Nanobody substitutions at the surface of the transcriptional regulator BetI

Target, BetI from Pseudomonadota: MTGRRAYSALDRQRIRQAFIDAGRRILVEEGAGAMSMRRIAAEAGYSPASIYQYFPDQRALLVAIREFDMNAATDAMEACARGTAEPARRVRQVFLTAARYWLAHPDHFDVLFAGSRERAVLCTPDGVPFGRSSSVLRSLALYTQVVEDFLDSLPCRPVDTVLAMDTLIATTHGVIAFPRLTSSMSWSATAAMVETAVNALVDHWIGAASEASKGKHRALFKRV

Starting nanobody: EVQLVESGGGLVQAGGSLRLFCAASGFRYPFFYMAWLRQAPGKRREWVAMISIEGSTKYADSVKDRFTISRDNAKNTVSLQMNSLKPEDTAIYFCAASRSARVTSMSDMSHWGQGTQVTVSS

Predicted structure:
Amino acid sequence: MTGRRAYSALDRQRIRQAFIDAGRRILVEEGAGAMSMRRIAAEAGYSPASIYQYFPDQRALLVAIREFDMNAATDAMEACARGTAEPARRVRQVFLTAARYWLAHPDHFDVLFAGSRERAVLCTPDGVPFGRSSSVLRSLALYTQVVEDFLDSLPCRPVDTVLAMDTLIATTHGVIAFPRLTSSMSWSATAAMVETAVNALVDHWIGAASEASKGKHRALFKRV
Amino acid sequence: EVQLVESGGGLVQAGGSLRLFCAASGFRYPFFYMAWLRQAPGKRREWVAMISIEGSTKYADSVKDRFTISRDNAKNTVSLQMNSLKPEDTAIYFCAASRSARVTSMSDMSHWGQGTQVTVSS
């Protein structure tokens, strides 16, 4: 028995996913410095030659891992958003769900968010920067819809959408990242810090919108 | 600063076709709706077509089945394919965008292009 059967399209998808999963395991357990195409192929149970049939190089594989993890986080956030009808609660739960995903995948959080400042921009095979990839745009579209629905639900808008988005995203990611950069210090549970920060922002904007609406009503009645 | 820039306008004979393009730049977060509106001389601005980020479309009755709106979310561009053009389609065409999913009037569109002229000769 010497020949191998030709792989079906479904088998090729499964093999490709096995390489992605093996690469993720090495990132999580040993860090990015331990990755090599040879190691990933061996971890997945395939020859080093096999992996190059699916990924031309390690950067293509790193893009695929980032796309998979971005989409997985977005899937969890979408499910949370569908399950939460009240707009203010939906904003809170979506950002908390995102934070819980990143806390469960800390090495992937670092690959996605920590390296963008000084390193060459990762590009998809089509030359599109990863920050403009379909996976990132899908995530940003969900965040935008959730925040816009919340701001639209208020009696008046207390803050510009871009400022609200920037603040929620940067605060959530900063609360996750900073304790990891200062691991010699003692910190409260990260999930609790994220919850506190997100709720404070949302509660502040609700209160600000209520006060602005009261001011408009008082001014109208004084004119009579 | 967000800018919307239209292109593809011009002069065309009745029965002809044109494709308009709108490119958005200077944005950070995607727009939920992108739209085309038009204004003929001496007339009110009117809706032509609107497309959501998910691809849902709406058209004015006067252009339905002749015009097709499409968008490229990666490049944040919107286009309007205009077929079977009539002299009544002569107008300045404006690109507009909103981050809100709740667009019920033109005032809900937060960003506007400067417009591109389309002239359909008989």
């Amino acid at each position: 028995m010497t020949g191998r059967r030709a792989y079906s399209a479904l088998d090729r998808q499964r093999i490709r996913q096995a390489f992605i999963d093996a690469g993720r395991r090495i990132l999580v357990e040993e860090g990015a410095g331990a990755m090599s195409m040879r190691r990933i192929a061996a971890e997945a149970g395939y020859s080093p030659a096999s992996i190059y049939q699916y990924f031309p190089d390690q950067r293509a594989l790193l893009v695929a891992i980032r796309e998979f993890d971005m989409n997985a986080a977005t899937d969890a956030m979408e499910a949370c958003a569908r399950g939460t009808a009240e707009p203010a609660r939906r904003v809170r739960q979506v950002f908390l769900t995102a934070a819980r995903y990143w806390l469960a995948h800390p090495d992937h959080f670092d690959v996605l968010f920590a390296g963008s400042r000084e390193r060459a921009v990762l590009c998809t095979p089509d030359g599109v920067p990863f920050g403009r990839s379909s996976s990132v745009l899908r995530s940003l579209a969900l965040y935008t819809q959730v925040v816009e629905d919340f701001l639209d639900s208020l009696p008046c808008r207390p803050v510009d959408t871009v400022l609200a988005m920037d603040t929620l995203i940067a605060t959530t990611h900063g609360v996750i990242a900073f304790p990891r950069l200062t691991s010699s210090m003692s910190w409260s549970a990260t999930a609790a810090m994220v919850e506190t920060a997100v709720n404070a922002l949302v509660d502040h904007w609700i209160g600000a919108a209520s006060e602005a609406s009261k001011g408009k009503h008082r001014a109208l009645f004084k004119r009579v | 600063e967000v800018q919307l820039v239209e292109s593809g306008g011009g002069l065309v004979q009745a029965g002809g076709s044109l494709r308009l393009f709108c490119a958005a730049s200077g944005f950070r977060y995607p727009f939920f709706y992108m739209a085309w509106l038009r204004q003929a001389p001496g007339k009110r601005r009117e809706w032509v077509a609107m497309i959501s980020i998910e691809g849902s479309t709406k058209y004015a009755d006067s252009v339905k089945d002749r015009f097709t709106i499409s968008r490229d979310n990666a490049k944040n561009t919107v286009s309007l394919q205009m077929n079977s053009l009539k002299p009544e389609d002569t107008a300045i065409y404006f690109c507009a965008a909103s981050r809100s999913a709740r667009v019920t009037s033109m005032s809900d569109m937060s960003h506007w292009g400067q417009g591109t002229q389309v002239t359909v000769s008989s």

The site on BetI is mostly helical. It includes hydrophobic residues (Leu137, Leu140, Ala141, Val162, Met165, Ile169), polar Thr144 and Gln145, and acidic Glu148, Asp149, Asp152 and Asp166, with Arg132 and Arg157 in loops. Numbering is sequential along each chain, so residues numbered above 122 always belong to the target. All structures and binding effects here are computational predictions, with no experimental measurements behind them.

1. Problem: The starting nanobody is the running best. How does Arg102Tyr, in CDR3, compare? Solution: It underperforms badly in silico and is dropped. Arg102 only grazes target Asp152, yet the tyrosine mutant cannot be placed reliably on BetI. Losing a positive charge near an acidic surface may matter, but so slight a contact does not explain so large an effect.

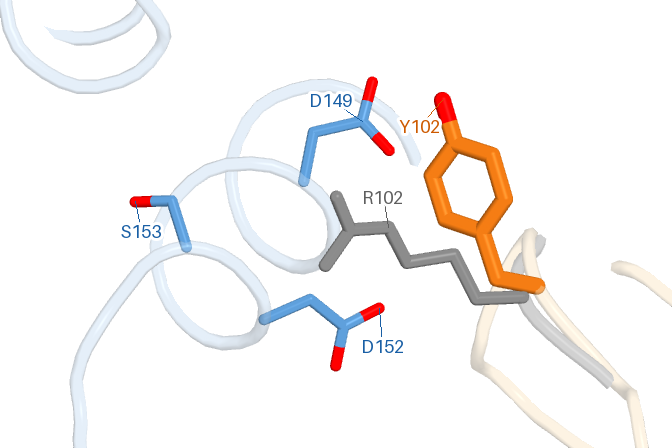
Arg102Tyr is laid onto the earlier design's pose, with the old side chain gray, the new one orange, and target Asp149, Asp152 and Ser153 blue. Here and below, any dashes link polar atoms that lie close in one sampled model; the text counts only contacts that most of the models share.

2. Problem: What does Ile53Phe do in CDR2? Solution: This mutant outperforms the running best in silico and replaces it. Isoleucine rests against target Ala141, while phenylalanine also reaches Leu137 and Arg138. The larger ring probably helps by covering more of the helix face.

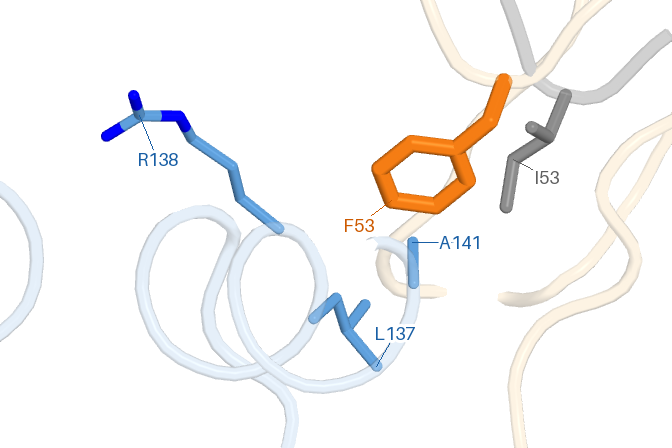
Ile53Phe is shown with target Leu137, Arg138 and Ala141.

3. Problem: How does Phe32Leu, in CDR1, fare? Solution: It outperforms the running best in silico and is carried forward. Phenylalanine lies against target Gln145; leucine keeps that contact and adds Ala141 and Thr144. A smaller, branched side chain seems to fit this stretch of helix more closely than a flat ring.

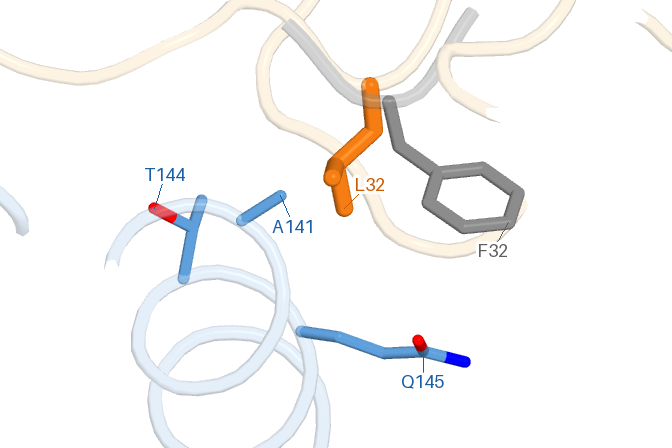
Phe32Leu is shown with target Ala141, Thr144 and Gln145.

4. Problem: What follows from Tyr29Val in CDR1? Solution: The mutant underperforms by a wide margin in silico, so tyrosine stays. Tyr29 nestles among target Leu140, Val162, Met165, Asp166 and Ile169 and hydrogen-bonds to Asp166. Valine meets only Thr144, Val162 and Met165, and apparently lacks both the reach and the polar tip this spot calls for. A new contact between binder Phe27 and target Arg132 does not compensate.

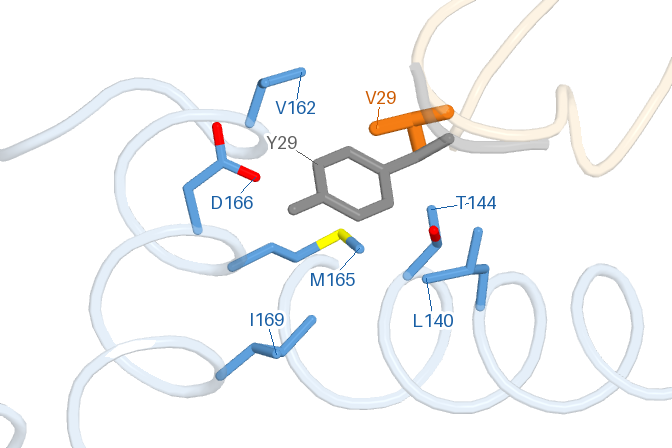
Tyr29Val is shown with target Leu140, Thr144, Val162, Met165, Asp166 and Ile169.

5. Problem: What happens when Arg28Gly in CDR1 accompanies Ser100Gly in CDR3? Solution: In silico the pair roughly ties with the running best, which stands. Position 28 loses its salt bridge to target Asp166 and has no lasting contact left. Ser100 brushes target Glu148 and Asp152, and glycine brushes only Glu148. Binder Phe27 gains contact with target Arg132. The salt bridge may be dispensable, although the other changes could mask its loss.

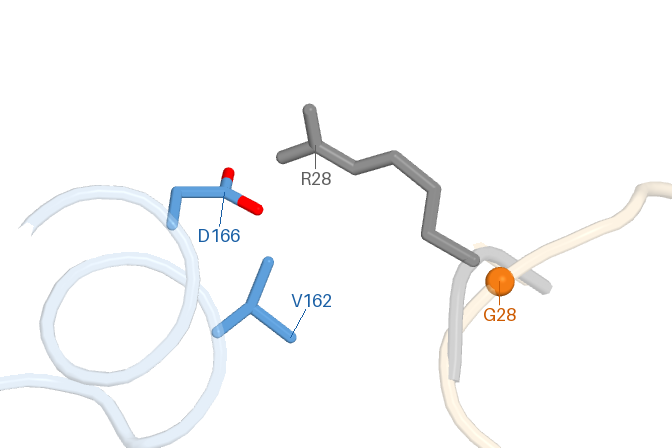
Arg28Gly is shown with target Val162 and Asp166.

6. Problem: How do Arg28Asn and Pro30Phe, both in CDR1, fare together? Solution: They underperform severely in silico, and neither is kept. In the running best, Arg28 pairs with target Asp166 and Pro30 sits against Leu140 and Ala141; the mutant has no dependable pose. A bulky ring may crowd the helix, or the loop may need proline's rigidity, but the two substitutions cannot be separated here.

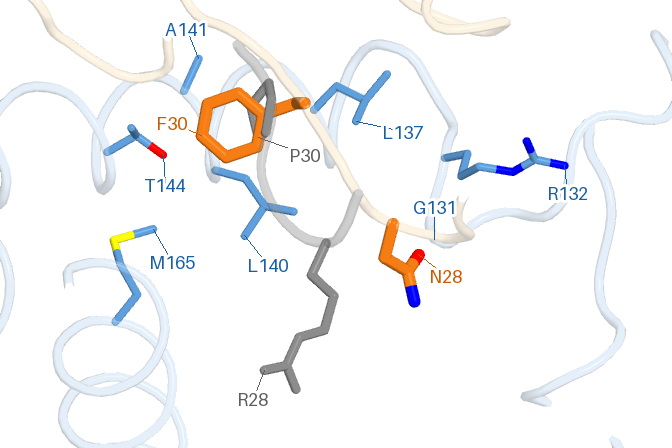
Pro30Phe and Arg28Asn are laid onto the earlier design's pose, near target residues including Arg132, Leu137, Leu140, Ala141 and Met165.

7. Problem: What is the effect of Ser100Lys with Ala101Asn in CDR3? Solution: The double mutant outperforms in silico and becomes the running best. Serine and alanine only skim the target. Lys100 forms a salt bridge with target Asp152, though it lies near the like-charged Arg157. Asn101 settles against Gln145 and Asp149, hydrogen-bonding to the latter, and binder Glu54 gains a hydrogen bond to target Gln145. A positive charge and a hydrogen-bond donor plausibly suit this acidic patch, though neither can take sole credit.

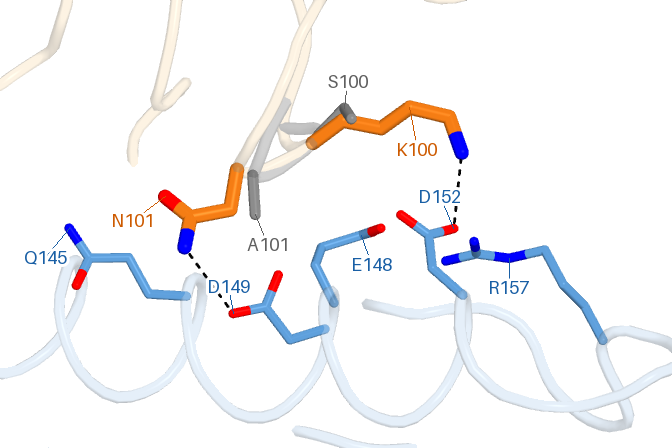
Ala101Asn and Ser100Lys are shown with target Gln145, Glu148, Asp149, Asp152 and Arg157.

8. Problem: Where does Tyr29Leu, in CDR1, rank? Solution: It underperforms the running best in silico and is set aside. Leucine touches target Thr161, Val162 and Met165, but gives up Leu140, Ile169 and tyrosine's hydrogen bonds to the side chain and backbone of Asp166. Hydrophobic character alone appears insufficient here.

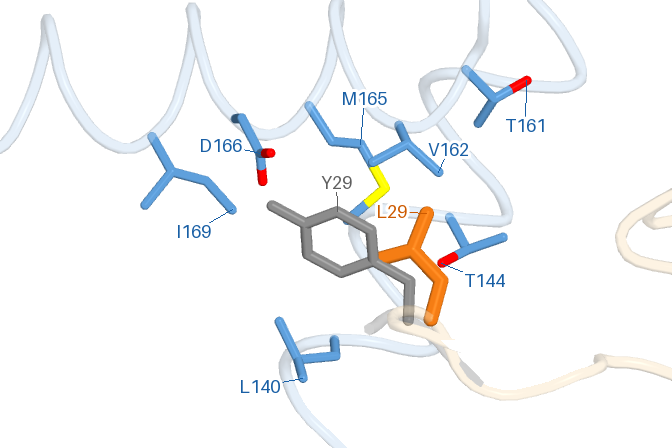
Tyr29Leu is shown with target residues including Leu140, Thr161, Val162, Met165, Asp166 and Ile169.

9. Problem: What does Pro30Trp do in CDR1? Solution: In silico it underperforms heavily, so proline remains. Proline contacts target Leu140 and Ala141, whereas tryptophan contacts Leu137 and Leu140. Neighbouring binder Tyr29 loses its packing against Leu140 and Met165 and its hydrogen bond to the Asp166 backbone. The large ring likely does its harm by displacing that tyrosine.

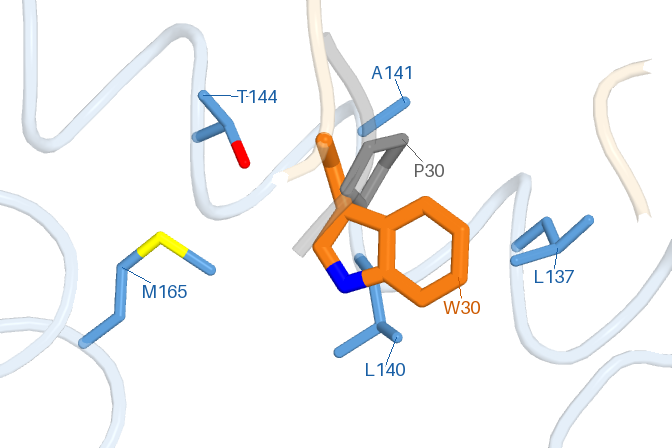
Pro30Trp is shown with target Leu137, Leu140, Ala141, Thr144 and Met165.

10. Problem: How does Lys100Phe, in CDR3, compare? Solution: Phenylalanine underperforms lysine in silico and is not adopted. It trades the salt bridge with target Asp152 for contact with Glu148, while binder Arg28 picks up target Val162. This suggests that lysine's charge pairing is worthwhile despite the nearby Arg157.

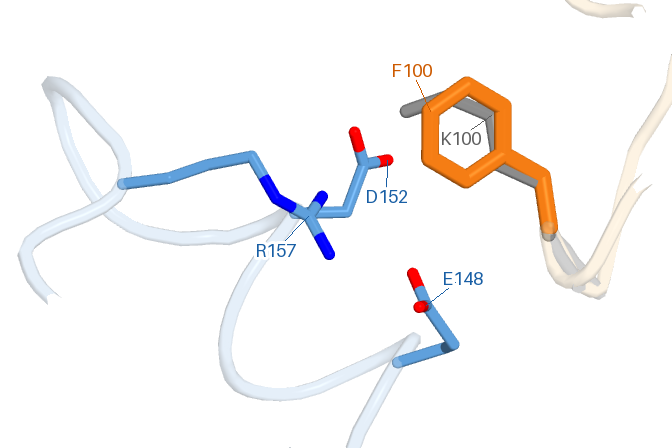
Lys100Phe is shown with target Glu148, Asp152 and Arg157.

11. Problem: What comes of Tyr29Glu in CDR1? Solution: The mutant greatly underperforms in silico and is discarded. Glutamate retains target Val162 and Met165 but loses tyrosine's other packing and its hydrogen bonds. It also brings a negative charge close to Asp166 in largely hydrophobic surroundings, which is probably costly. Elsewhere, target Glu148 gains a salt bridge to binder Lys100 and loses contact with binder Arg99.

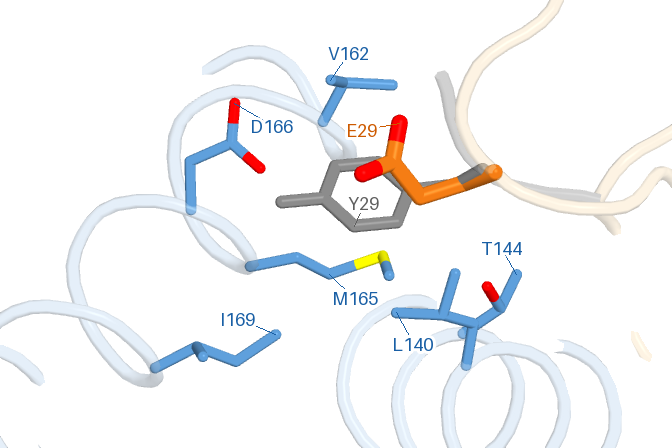
Tyr29Glu is shown with target Leu140, Thr144, Val162, Met165, Asp166 and Ile169.

12. Problem: How does Arg99Leu fare in CDR3? Solution: It comes out about level in silico, and the running best keeps arginine. Both side chains lie against target Thr144 and Glu148. Leucine adds Thr161, and binder Arg28 gains target Val162. Position 99 therefore seems to depend more on packing than on positive charge.

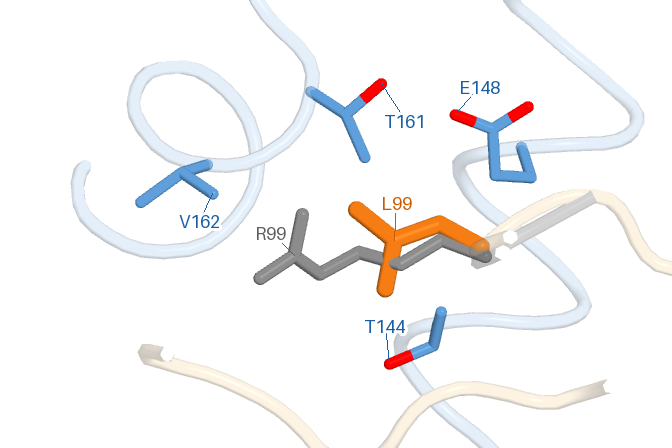
Arg99Leu is shown with target Thr144, Glu148, Thr161 and Val162.

13. Problem: What about Arg99Glu at the same position? Solution: This substitution underperforms in silico, so arginine stays. Glutamate keeps the contact with target Glu148 but loses Thr144, which arginine and leucine both reach. Reduced packing and an acid beside another acid could each contribute.

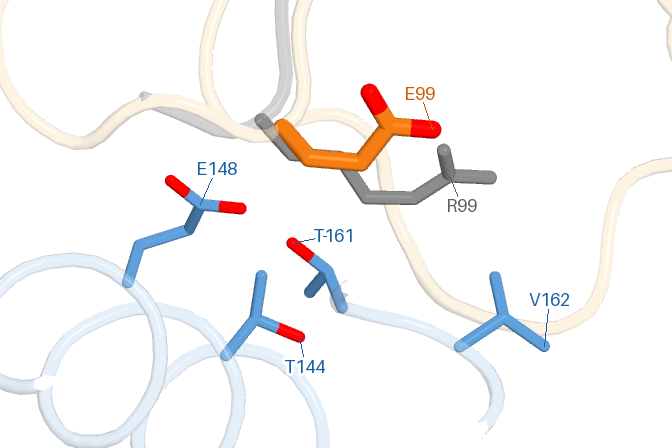
Arg99Glu is shown with target Thr144, Glu148, Thr161 and Val162.

14. Problem: What results from Tyr29Val in CDR1 with Asn101Gly in CDR3? Solution: Together they underperform sharply in silico and are left behind. Valine again meets only target Thr144, Val162 and Met165, without hydrogen bonds to Asp166. Gly101 merely skims Glu148 and Asp149, losing asparagine's packing and hydrogen bond, and binder Glu54 no longer bonds to target Gln145. Tyr29Val is very damaging alone in mutant 4, so glycine's share is unclear.

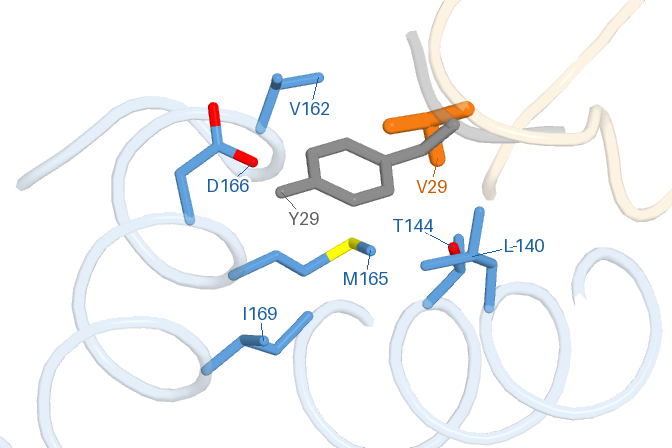
Tyr29Val is shown with target Leu140, Thr144, Val162, Met165, Asp166 and Ile169.

15. Problem: What does Ser56Thr do in CDR2? Solution: Performance in silico is essentially unchanged, and serine is retained. Neither residue makes sustained contact with BetI, so the added methyl group presumably has little to act on.

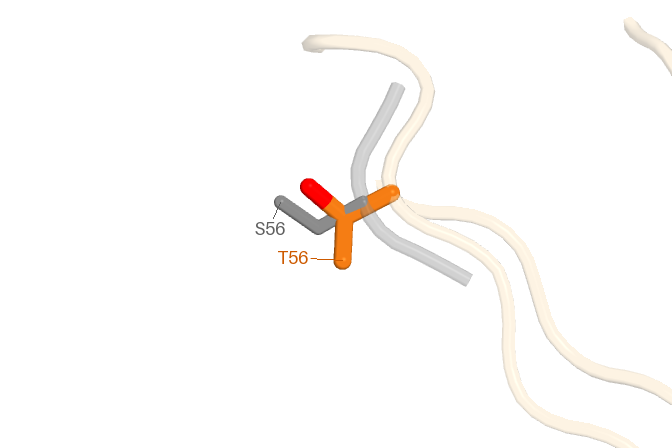
Ser56Thr is shown with no target residue close enough to be drawn.

The best design overall is mutant 7, which carries Phe32Leu, Ile53Phe, Ser100Lys and Ala101Asn. It far outperforms the starting nanobody in silico, and its interface is predicted with moderate confidence.

Final nanobody: EVQLVESGGGLVQAGGSLRLFCAASGFRYPFLYMAWLRQAPGKRREWVAMISFEGSTKYADSVKDRFTISRDNAKNTVSLQMNSLKPEDTAIYFCAASRKNRVTSMSDMSHWGQGTQVTVSS

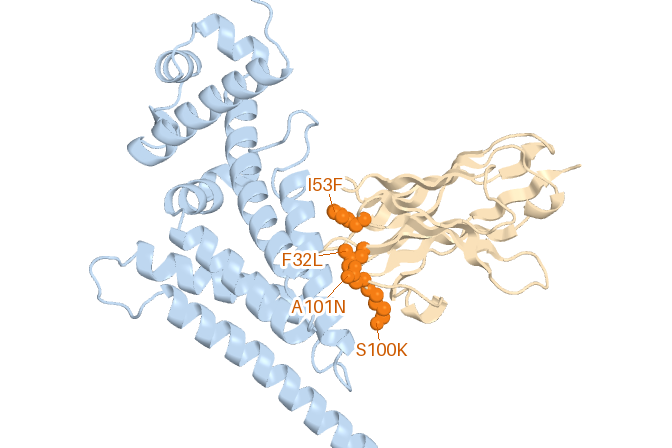
The whole final complex is shown with BetI pale blue, the nanobody pale orange, and the side chains that differ from the start as orange spheres.

Against BetI, the predictions favor a binder anchored by Tyr29, whose ring spans the hydrophobic patch while the residue hydrogen-bonds to target Asp166, with compact Pro30 beside it. Along the target helix from Leu137 to Gln145, they prefer phenylalanine at binder position 53 and leucine at 32. Facing target Asp149 and Asp152, they favor positive Lys100 together with hydrogen-bonding Asn101, and Arg102 over tyrosine. Binder position 99 accepts arginine or leucine, and position 56 serine or threonine. They disfavor aliphatic or acidic residues at 29, bulky aromatics at 30, glutamate at 99 and phenylalanine at 100.